Side-chain changes in a minibinder against a Gulosibacter N-acetyltransferase

The target was an N-acetyltransferase from Gulosibacter.

Target sequence: MTQANASDTTPAEYSYSKDPGNNRYVVHYDDEIVGFASYRELADGVHFDHTVVDQAHQGTGVASKLVRFALDDFERTSKLALIPDCSYVDAWLKRHPDYQHLTEARA

Starting binder sequence: MSDEKRRKFAKKLDKLLKKEFPSLSERVRENIINQLWRDYRDNGGKITRILVLAALYDATYDKKIAKKFAENADKFVKLAKEAA

Structure prediction before any mutation:
Amino acid sequence: MTQANASDTTPAEYSYSKDPGNNRYVVHYDDEIVGFASYRELADGVHFDHTVVDQAHQGTGVASKLVRFALDDFERTSKLALIPDCSYVDAWLKRHPDYQHLTEARA
Amino acid sequence: MSDEKRRKFAKKLDKLLKKEFPSLSERVRENIINQLWRDYRDNGGKITRILVLAALYDATYDKKIAKKFAENADKFVKLAKEAA
């Protein structure tokens, strides 16, 4: 049995970036936006409220890498509490204890 | 001077937004349309479900309205393609 074809590998074909003018982090595949993680700053912190990846790109690890990219950037750029309104981000944090400190505001 | 294609796009989408989401203000509807037009222009003239959801979700965080956006996204995709 040969390995799955190269199109099943994800890191080289996806790019992740912040789109602050639209309050979202985005993932591109071949210059097309194929997913996003949206956020909104409110009085109690920064709410991550939606994580969406196009169906054709689900199951490839893209959503997890998008959330990691977003929370790495959030840690560098904000002292506010992360509020995981999105169930995907909430579950992701439970699987990644090193990021859980982000749910408290930092001085 | 205005872009005729953008005007037709905006008119059709605003009519759908008014019908399906009457509680949204004119300003919120304009923000959705403007964001979707920018994404359409910047993504090779394509309207996709992801871009529609991104524009709709940015406009409000009300979970009940967000669910209706997801349920109606295909209508917006179809109408936007017809207008463009």
């Amino acid at each position: 049995m040969t390995q799955a074809n190269a199109s099943d590998t994800t890191p080289a074909e996806y790019s992740y970036s912040k789109d602050p003018g639209n309050n979202r982090y985005v993932v591109h595949y071949d210059d097309e936006i194929v997913g996003f993680a949206s956020y909104r700053e409110l009085a109690d912190g920064v709410h991550f409220d939606h994580t969406v990846v196009d169906q054709a790109h689900q199951g490839t690890g893209v959503a997890s890498k998008l959330v990691r990219f977003a929370l790495d950037d959030f840690e560098r750029t904000s002292k506010l509490a992360l509020i995981p309104d999105c169930s995907y981000v909430d579950a992701w944090l439970k699987r990644h204890p090193d990021y859980q400190h982000l749910t408290e505001a930092r001085a | 001077m205005s872009d005729e294609k953008r005007r037709k796009f905006a008119k059709k989408l605003d009519k759908l937004l008014k019908k399906e989401f009457p509680s949204l203000s004119e300003r919120v509807r304009e923000n959705i349309i403007n964001q979707l037009w920018r994404d359409y222009r910047d993504n090779g003239g394509k309207i996709t479900r992801i871009l529609v959801l991104a524009a709709l979700y940015d406009a409000t965080y009300d979970k009940k309205i967000a669910k209706k956006f997801a349920e109606n996204a295909d209508k917006f995709v179809k109408l936007a393609k017809e207008a463009a």

All structures and binding effects were predicted by evaluating modelled interfaces, and none was measured.

Introducing R38H into the starting binder lowered its predicted affinity. Arg38, on the binder's second helix, had hydrogen-bonded to Asn22 in a target loop. With histidine there, the model could not place the binder reliably. Histidine can also form hydrogen bonds, but it is shorter and may have lacked the reach.

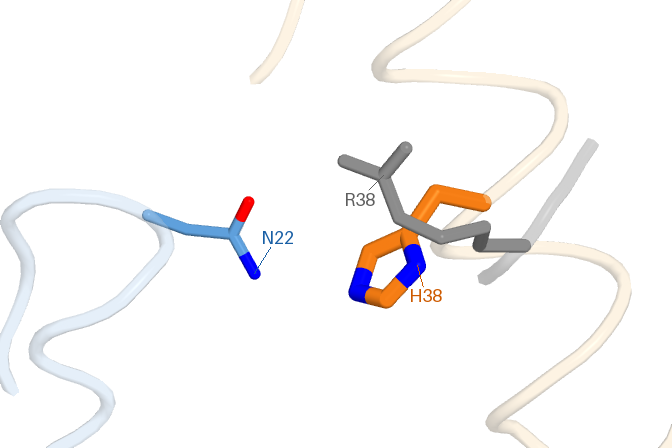
R38H is shown near the target's Asn22, with the old side chain in gray, the new one in orange and the target in blue. Throughout, dashed lines are the polar contacts of just the one model drawn; the text follows the consensus of the predictions, so the two can differ.

The I50T mutant, set against the starting design, was predicted to be a stronger binder. Ile50, on the binder's third helix, had packed against the target's Val34, Phe36 and Asp54. Threonine kept the contacts with Val34 and Phe36 but left Asp54. Elsewhere, the binder's Lys46 gained a salt bridge to the target's Glu32, while its Asp58 lost a backbone hydrogen bond to the target's Arg40. Threonine is branched like isoleucine but smaller and more polar, which may have suited a partly polar site. I50T was carried forward.

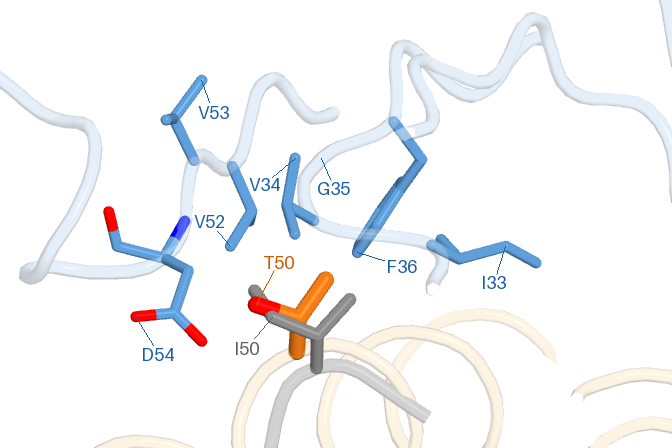
I50T is shown with the target's Val34, Gly35, Phe36 and Asp54.

For L51V, predicted affinity fell far below that of the best design so far. Leu51, on the binder's third helix, had rested on Ile33 in a target strand, and the mutant gave no dependable binding geometry. Valine is shorter and less favorable in a helix, so hydrophobicity alone was probably not enough here.

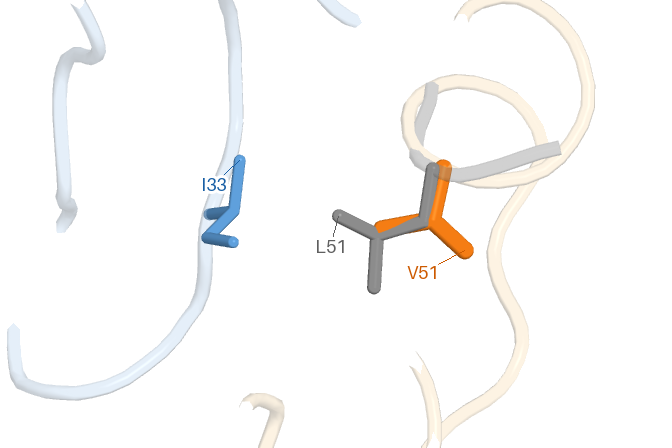
L51V is shown beside the target's Ile33.

According to the model, binding after D39W moved sharply downward. Asp39, on the binder's second helix, had formed a salt bridge with the target's Arg24 while lying near the like charge of the target's Asp19. The mutant's placement was uncertain. Any relief from repulsion was probably outweighed by losing the salt bridge and adding a bulky ring.

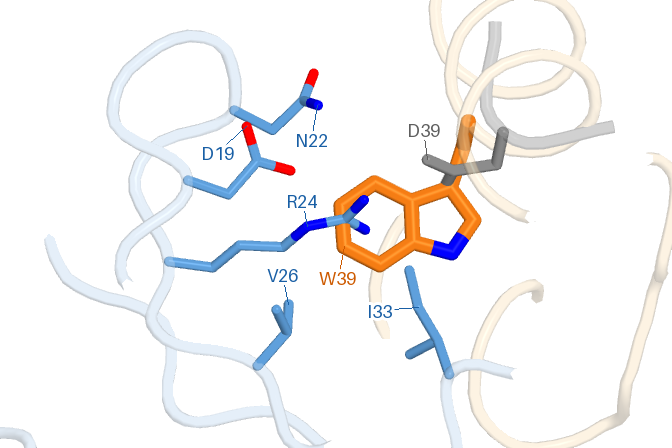
D39W, overlaid on the earlier design's pose, is shown with the target's Asp19, Asn22 and Arg24.

Introducing T50K/Y57Q greatly lowered predicted affinity. The binder's Thr50 had packed on the target's Val34 and Phe36. Tyr57, further along the same helix, had lain against the target's His50 and hydrogen-bonded through its backbone to the target's Arg40. No reliable complex emerged. Both replacements were flexible and polar, perhaps poor partners for these surfaces, but their effects could not be separated.

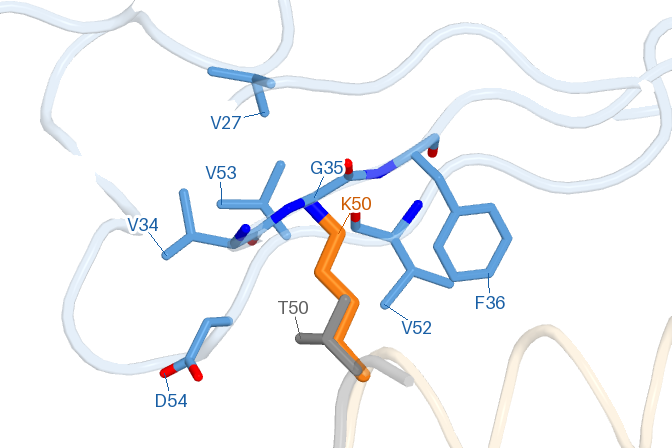
T50K, overlaid on the earlier design's pose, is shown with the target's Val34, Phe36 and Asp54.

The L53Q mutant, compared with the best design so far, was a much weaker binder in the prediction. Leu53, on the binder's third helix, had packed against the ring of the target's Phe36, and with glutamine the model settled on no clear arrangement. A polar amide may have covered that ring poorly or unsettled the binder's own packing.

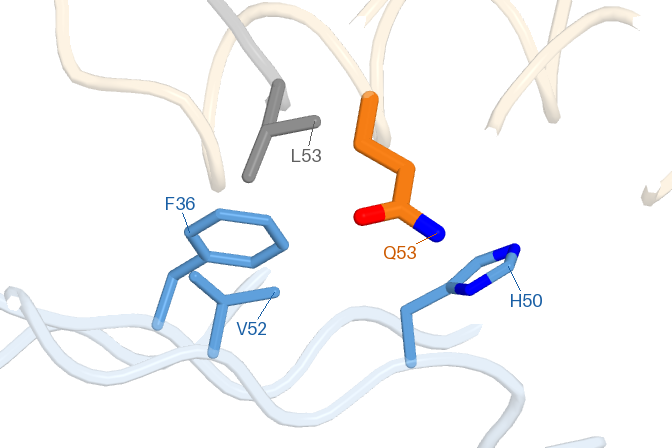
L53Q, overlaid on the earlier design's pose, is shown with the target's Phe36, His50 and Val52.

For A54Y/D58W, predicted affinity improved greatly. Both positions lay on the binder's third helix. Ala54 had contacted only the target's Phe36, whereas tyrosine packed against the target's Asn22, Arg24, Phe36 and Ser38 and hydrogen-bonded to the backbone of Asn22. Asp58 had merely grazed the target's Asn22, Asn23 and Arg40, whereas tryptophan packed on Asn23. The large rings appeared to fill unused space, although this mutant could not show how much each contributed. Both changes were kept.

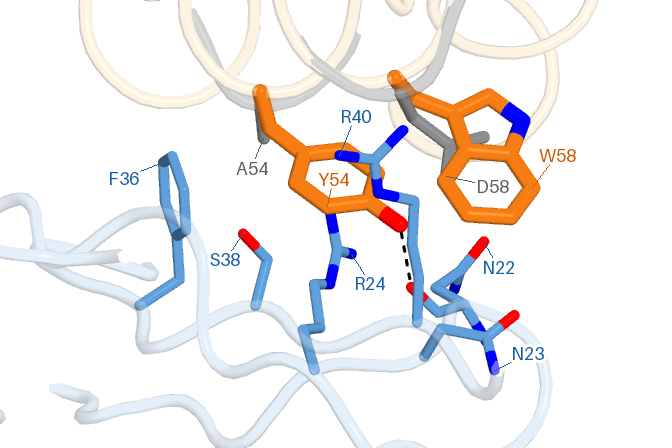
A54Y/D58W is shown with the target's Asn22, Asn23, Arg24, Phe36, Ser38 and Arg40.

In the model, binding after S23G moved upward. Position 23 lay in a binder loop, and neither serine nor glycine made lasting contact with the target. Elsewhere, the backbones of the binder's Tyr57, Trp58 and Thr60 gained hydrogen bonds to the target's Arg40. Glycine allows backbone angles that other residues resist and may have let the helices settle differently, but local contacts did not explain the gain. S23G joined the best design so far.

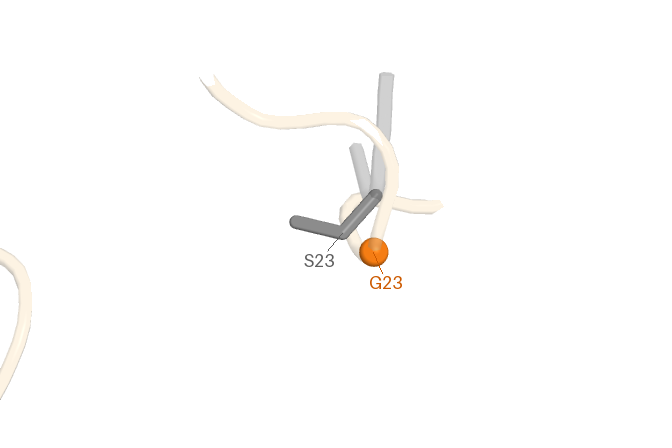
S23G is shown with no target residue close enough to be drawn.

Introducing Y54A lowered predicted affinity by a large margin. Back at alanine, the binder's position 54 kept its contact with the target's Phe36 but lost Asn22, Arg24 and Ser38. The binder's Trp58 now packed on Asn22, yet hydrogen bonds disappeared from the binder's Arg38 to Asn22, and from the backbones of its Tyr57 and Trp58 to the target's Arg40. Because Trp58 remained, this mutant isolated the value of Tyr54, which seemed to steady neighboring contacts as well as make its own.

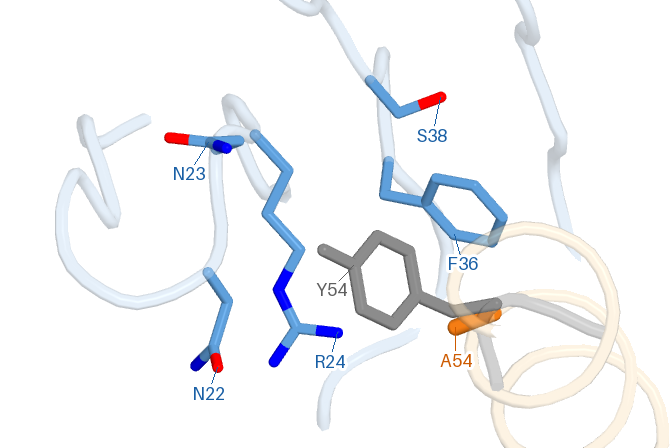
Y54A is shown with the target's Asn22, Arg24, Phe36 and Ser38.

The A59L mutant was predicted to bind far more weakly than the best design so far. Ala59, late in the binder's third helix, had no persistent target contact, yet leucine left the complex poorly defined. Interface contacts offered no explanation, though the larger side chain may have crowded the binder's own fold.

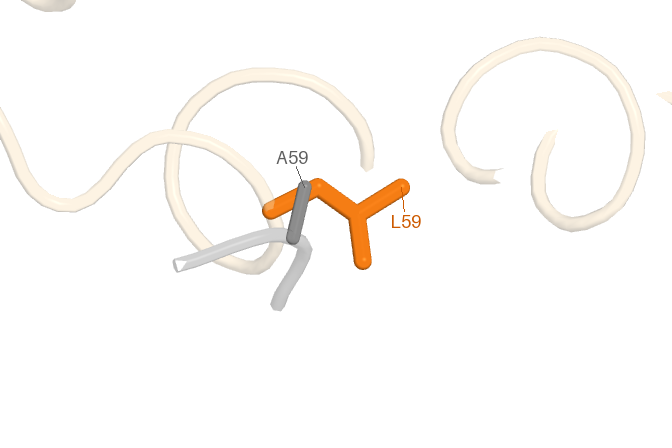
A59L is shown with no target residue near enough to appear.

For R38E/Y61D, predicted affinity was greatly diminished. The binder's Arg38 had hydrogen-bonded to the target's Asn22 and the backbone of Gly21, while glutamate only brushed Asn22. Tyr61, in the loop after the binder's third helix, had packed on the target's Arg40, which aspartate scarcely reached. The binder's Asn43 picked up a contact with the target's Ile33. Glutamate cannot donate hydrogen bonds as arginine does, and aspartate has no ring to lay against Arg40, so either change could have been responsible.

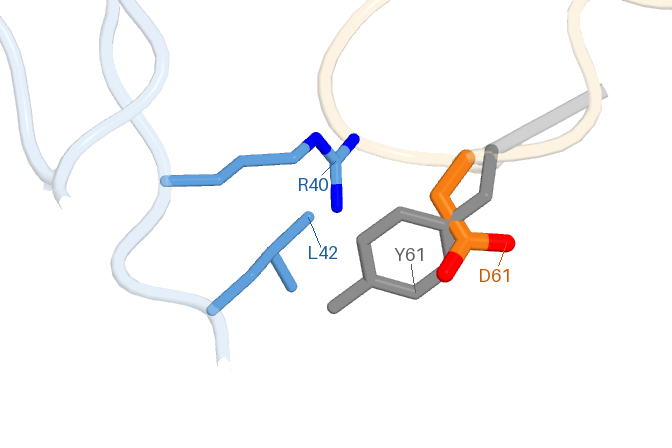
Y61D is shown with the target's Arg40 and Leu42.

By the model's estimate, binding after L51K dropped steeply. The binder's Leu51 had packed on the target's Ile33, and the lysine mutant could not be positioned with confidence. Lysine has length, but it brought a positive charge to a hydrophobic contact near the target's Arg24. Together with the valine result, this suggested a need for both leucine's shape and its nonpolar character.

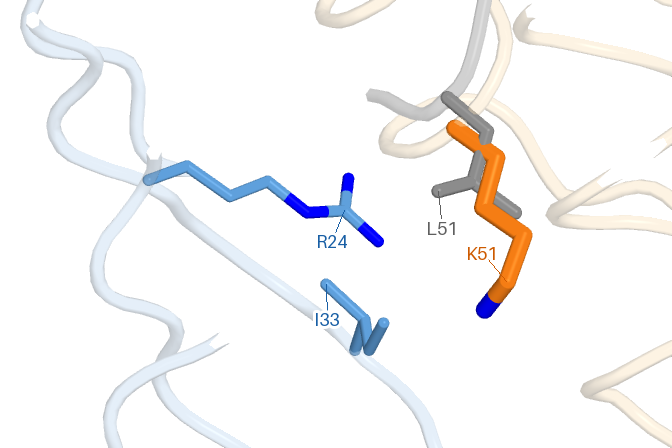
L51K is shown with the target's Arg24 and Ile33.

Introducing N43Y/K46N sharply reduced predicted affinity. Both residues lay in the loop before the binder's third helix. Asn43 had only skimmed the target's Arg24 and Ile33, while Lys46 had formed the salt bridge to the target's Glu32. The model found no trustworthy arrangement for the mutant. Neutral asparagine could not preserve that bridge and tyrosine may have crowded the loop, but neither was tested alone.

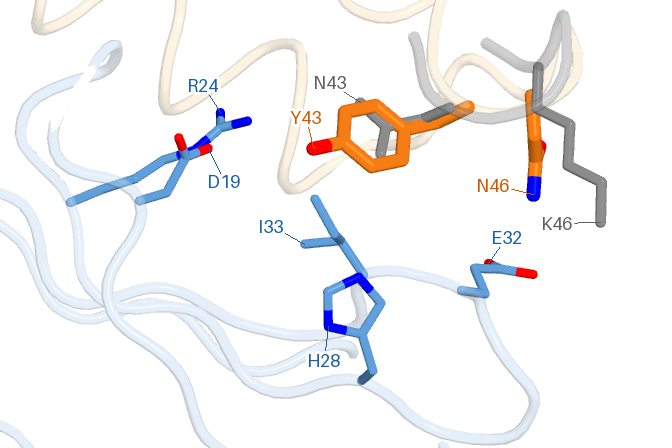
N43Y/K46N, overlaid on the earlier design's pose, is shown with the target's Arg24, Glu32 and Ile33.

The L53N/Y57L mutant, set against the best design so far, was a far weaker predicted binder. By now the binder's Leu53 only lightly contacted the target's Phe36 and Val52. The binder's Tyr57 packed on the target's Phe36 and His50, with its backbone bonded to Arg40. The mutant's binding mode was unresolved. Leucine may have been a poor substitute for a flat ring, and asparagine may have repeated the difficulty seen with glutamine at position 53.

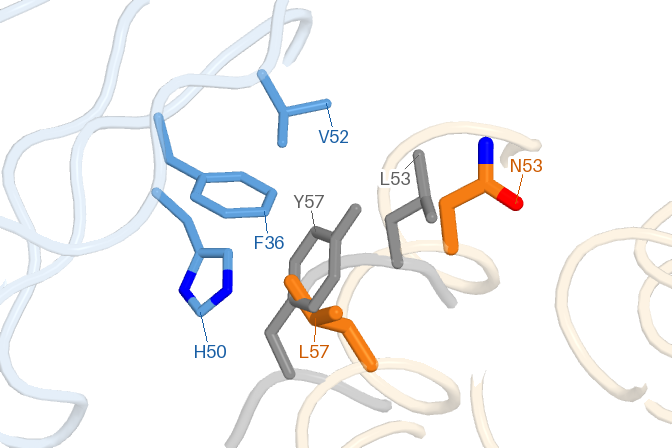
L53N/Y57L is shown with the target's Phe36, His50 and Val52.

For R49A/L53R, predicted affinity was much diminished. Arg49, on the binder's third helix, had made no stable target contact, and Leu53 had sat at the edge of the target's Phe36 and Val52. Again the placement was unreliable. Every polar replacement of Leu53 had accompanied a large loss, hinting at a role in the binder's own packing, although R49A could also have contributed here.

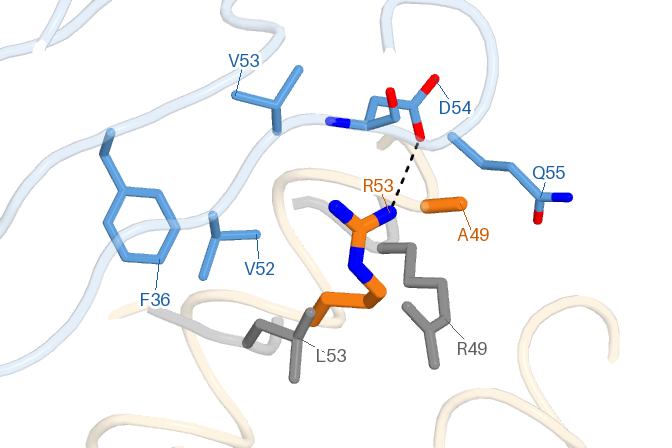
R49A/L53R is shown with the target's Phe36, Val52 and Asp54.

According to the model, binding after T50I/Y54M moved far downward, and the binder shifted on the target. The binder's Ile50 retained threonine's contacts with the target's Val34, Gly35 and Phe36 and added Ile33 and Asp54. Its Met54 packed on the target's Arg24, Ile33 and Phe36 but lost tyrosine's hold on Asn22 and Ser38. The binder's Arg38 gained a salt bridge to the target's Asp19 but approached the like charge of Arg24, and the binder's Asn43 hydrogen-bonded to the backbone of Ile33. The backbone bonds from the binder's Tyr57, Trp58 and Thr60 to the target's Arg40 all vanished. The new contacts apparently could not make up for those lost, and both changes had removed residues favored earlier.

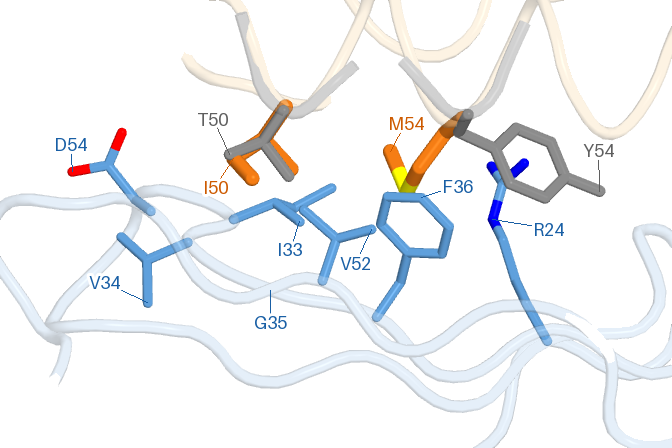
T50I/Y54M is shown with the target's Arg24, Ile33, Val34, Phe36 and Asp54.

Introducing L51I/Y54E greatly lowered predicted affinity. The binder's Leu51 had covered the target's Ile33, and its Tyr54 had spanned the target's Asn22, Arg24, Phe36 and Ser38. No well-defined complex was obtained. Isoleucine branches close to the backbone, like the valine tried earlier, and glutamate lacks tyrosine's ring, so either may have spoiled the fit.

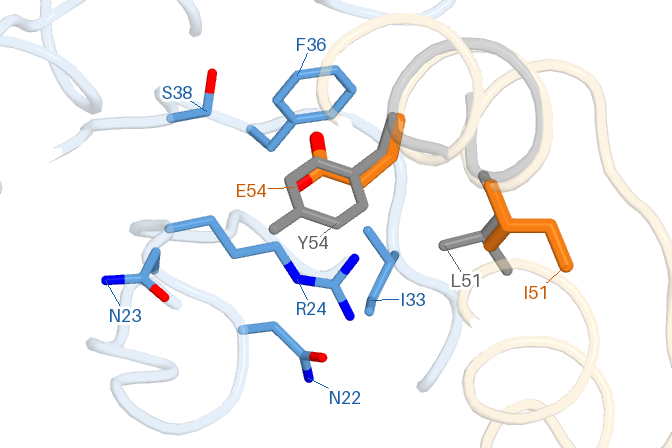
L51I/Y54E, overlaid on the earlier design's pose, is shown with the target's Asn22, Arg24, Ile33, Phe36 and Ser38.

The best design overall carried S23G/I50T/A54Y/D58W. It was predicted to bind far better than the starting design, with a confidently modelled interface.

Final binder sequence: MSDEKRRKFAKKLDKLLKKEFPGLSERVRENIINQLWRDYRDNGGKITRTLVLYALYWATYDKKIAKKFAENADKFVKLAKEAA

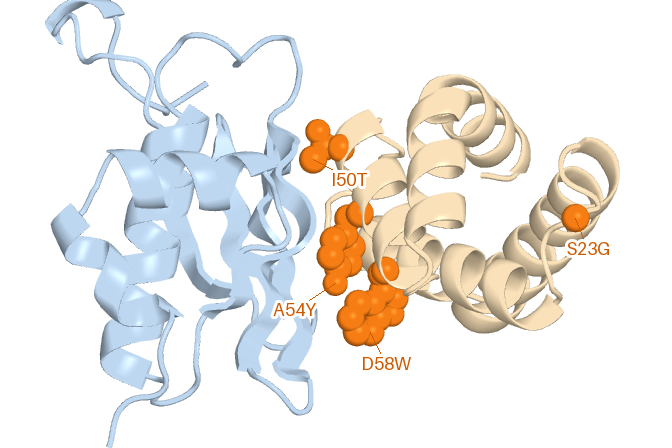
The final complex is shown with the target in pale blue, the binder in pale orange and the side chains that differ from the start as orange spheres.

Overall, the predictions favored a binder whose third helix lay across the target's strands around Phe36. The clearest preference was for tyrosine at binder position 54, where the ring could pack broadly and the side chain could hydrogen-bond to the target's Asn22 loop. Around it, they favored a small threonine at 50 against the target's Val34 to Phe36, leucine at 51 against Ile33, and leucine at 53. The binder's Tyr57, Trp58 and Tyr61 supplied rings against the target's His50, Asn23 and Arg40, respectively, though none was tested alone. The favored polar contacts ran from the binder's Gln35 and Arg38 to the target's Asn22, from its Asp39 to Arg24, from its Lys46 to Glu32, and from its backbone near the end of the third helix to Arg40. Away from the interface, glycine at binder position 23 was preferred.

The predictions argued against shortening or charging the binder's Leu51, making Leu53 polar, giving up the ring of Tyr54, replacing Arg38 or Asp39 with side chains unable to keep their polar contacts, and adding bulk at Ala59.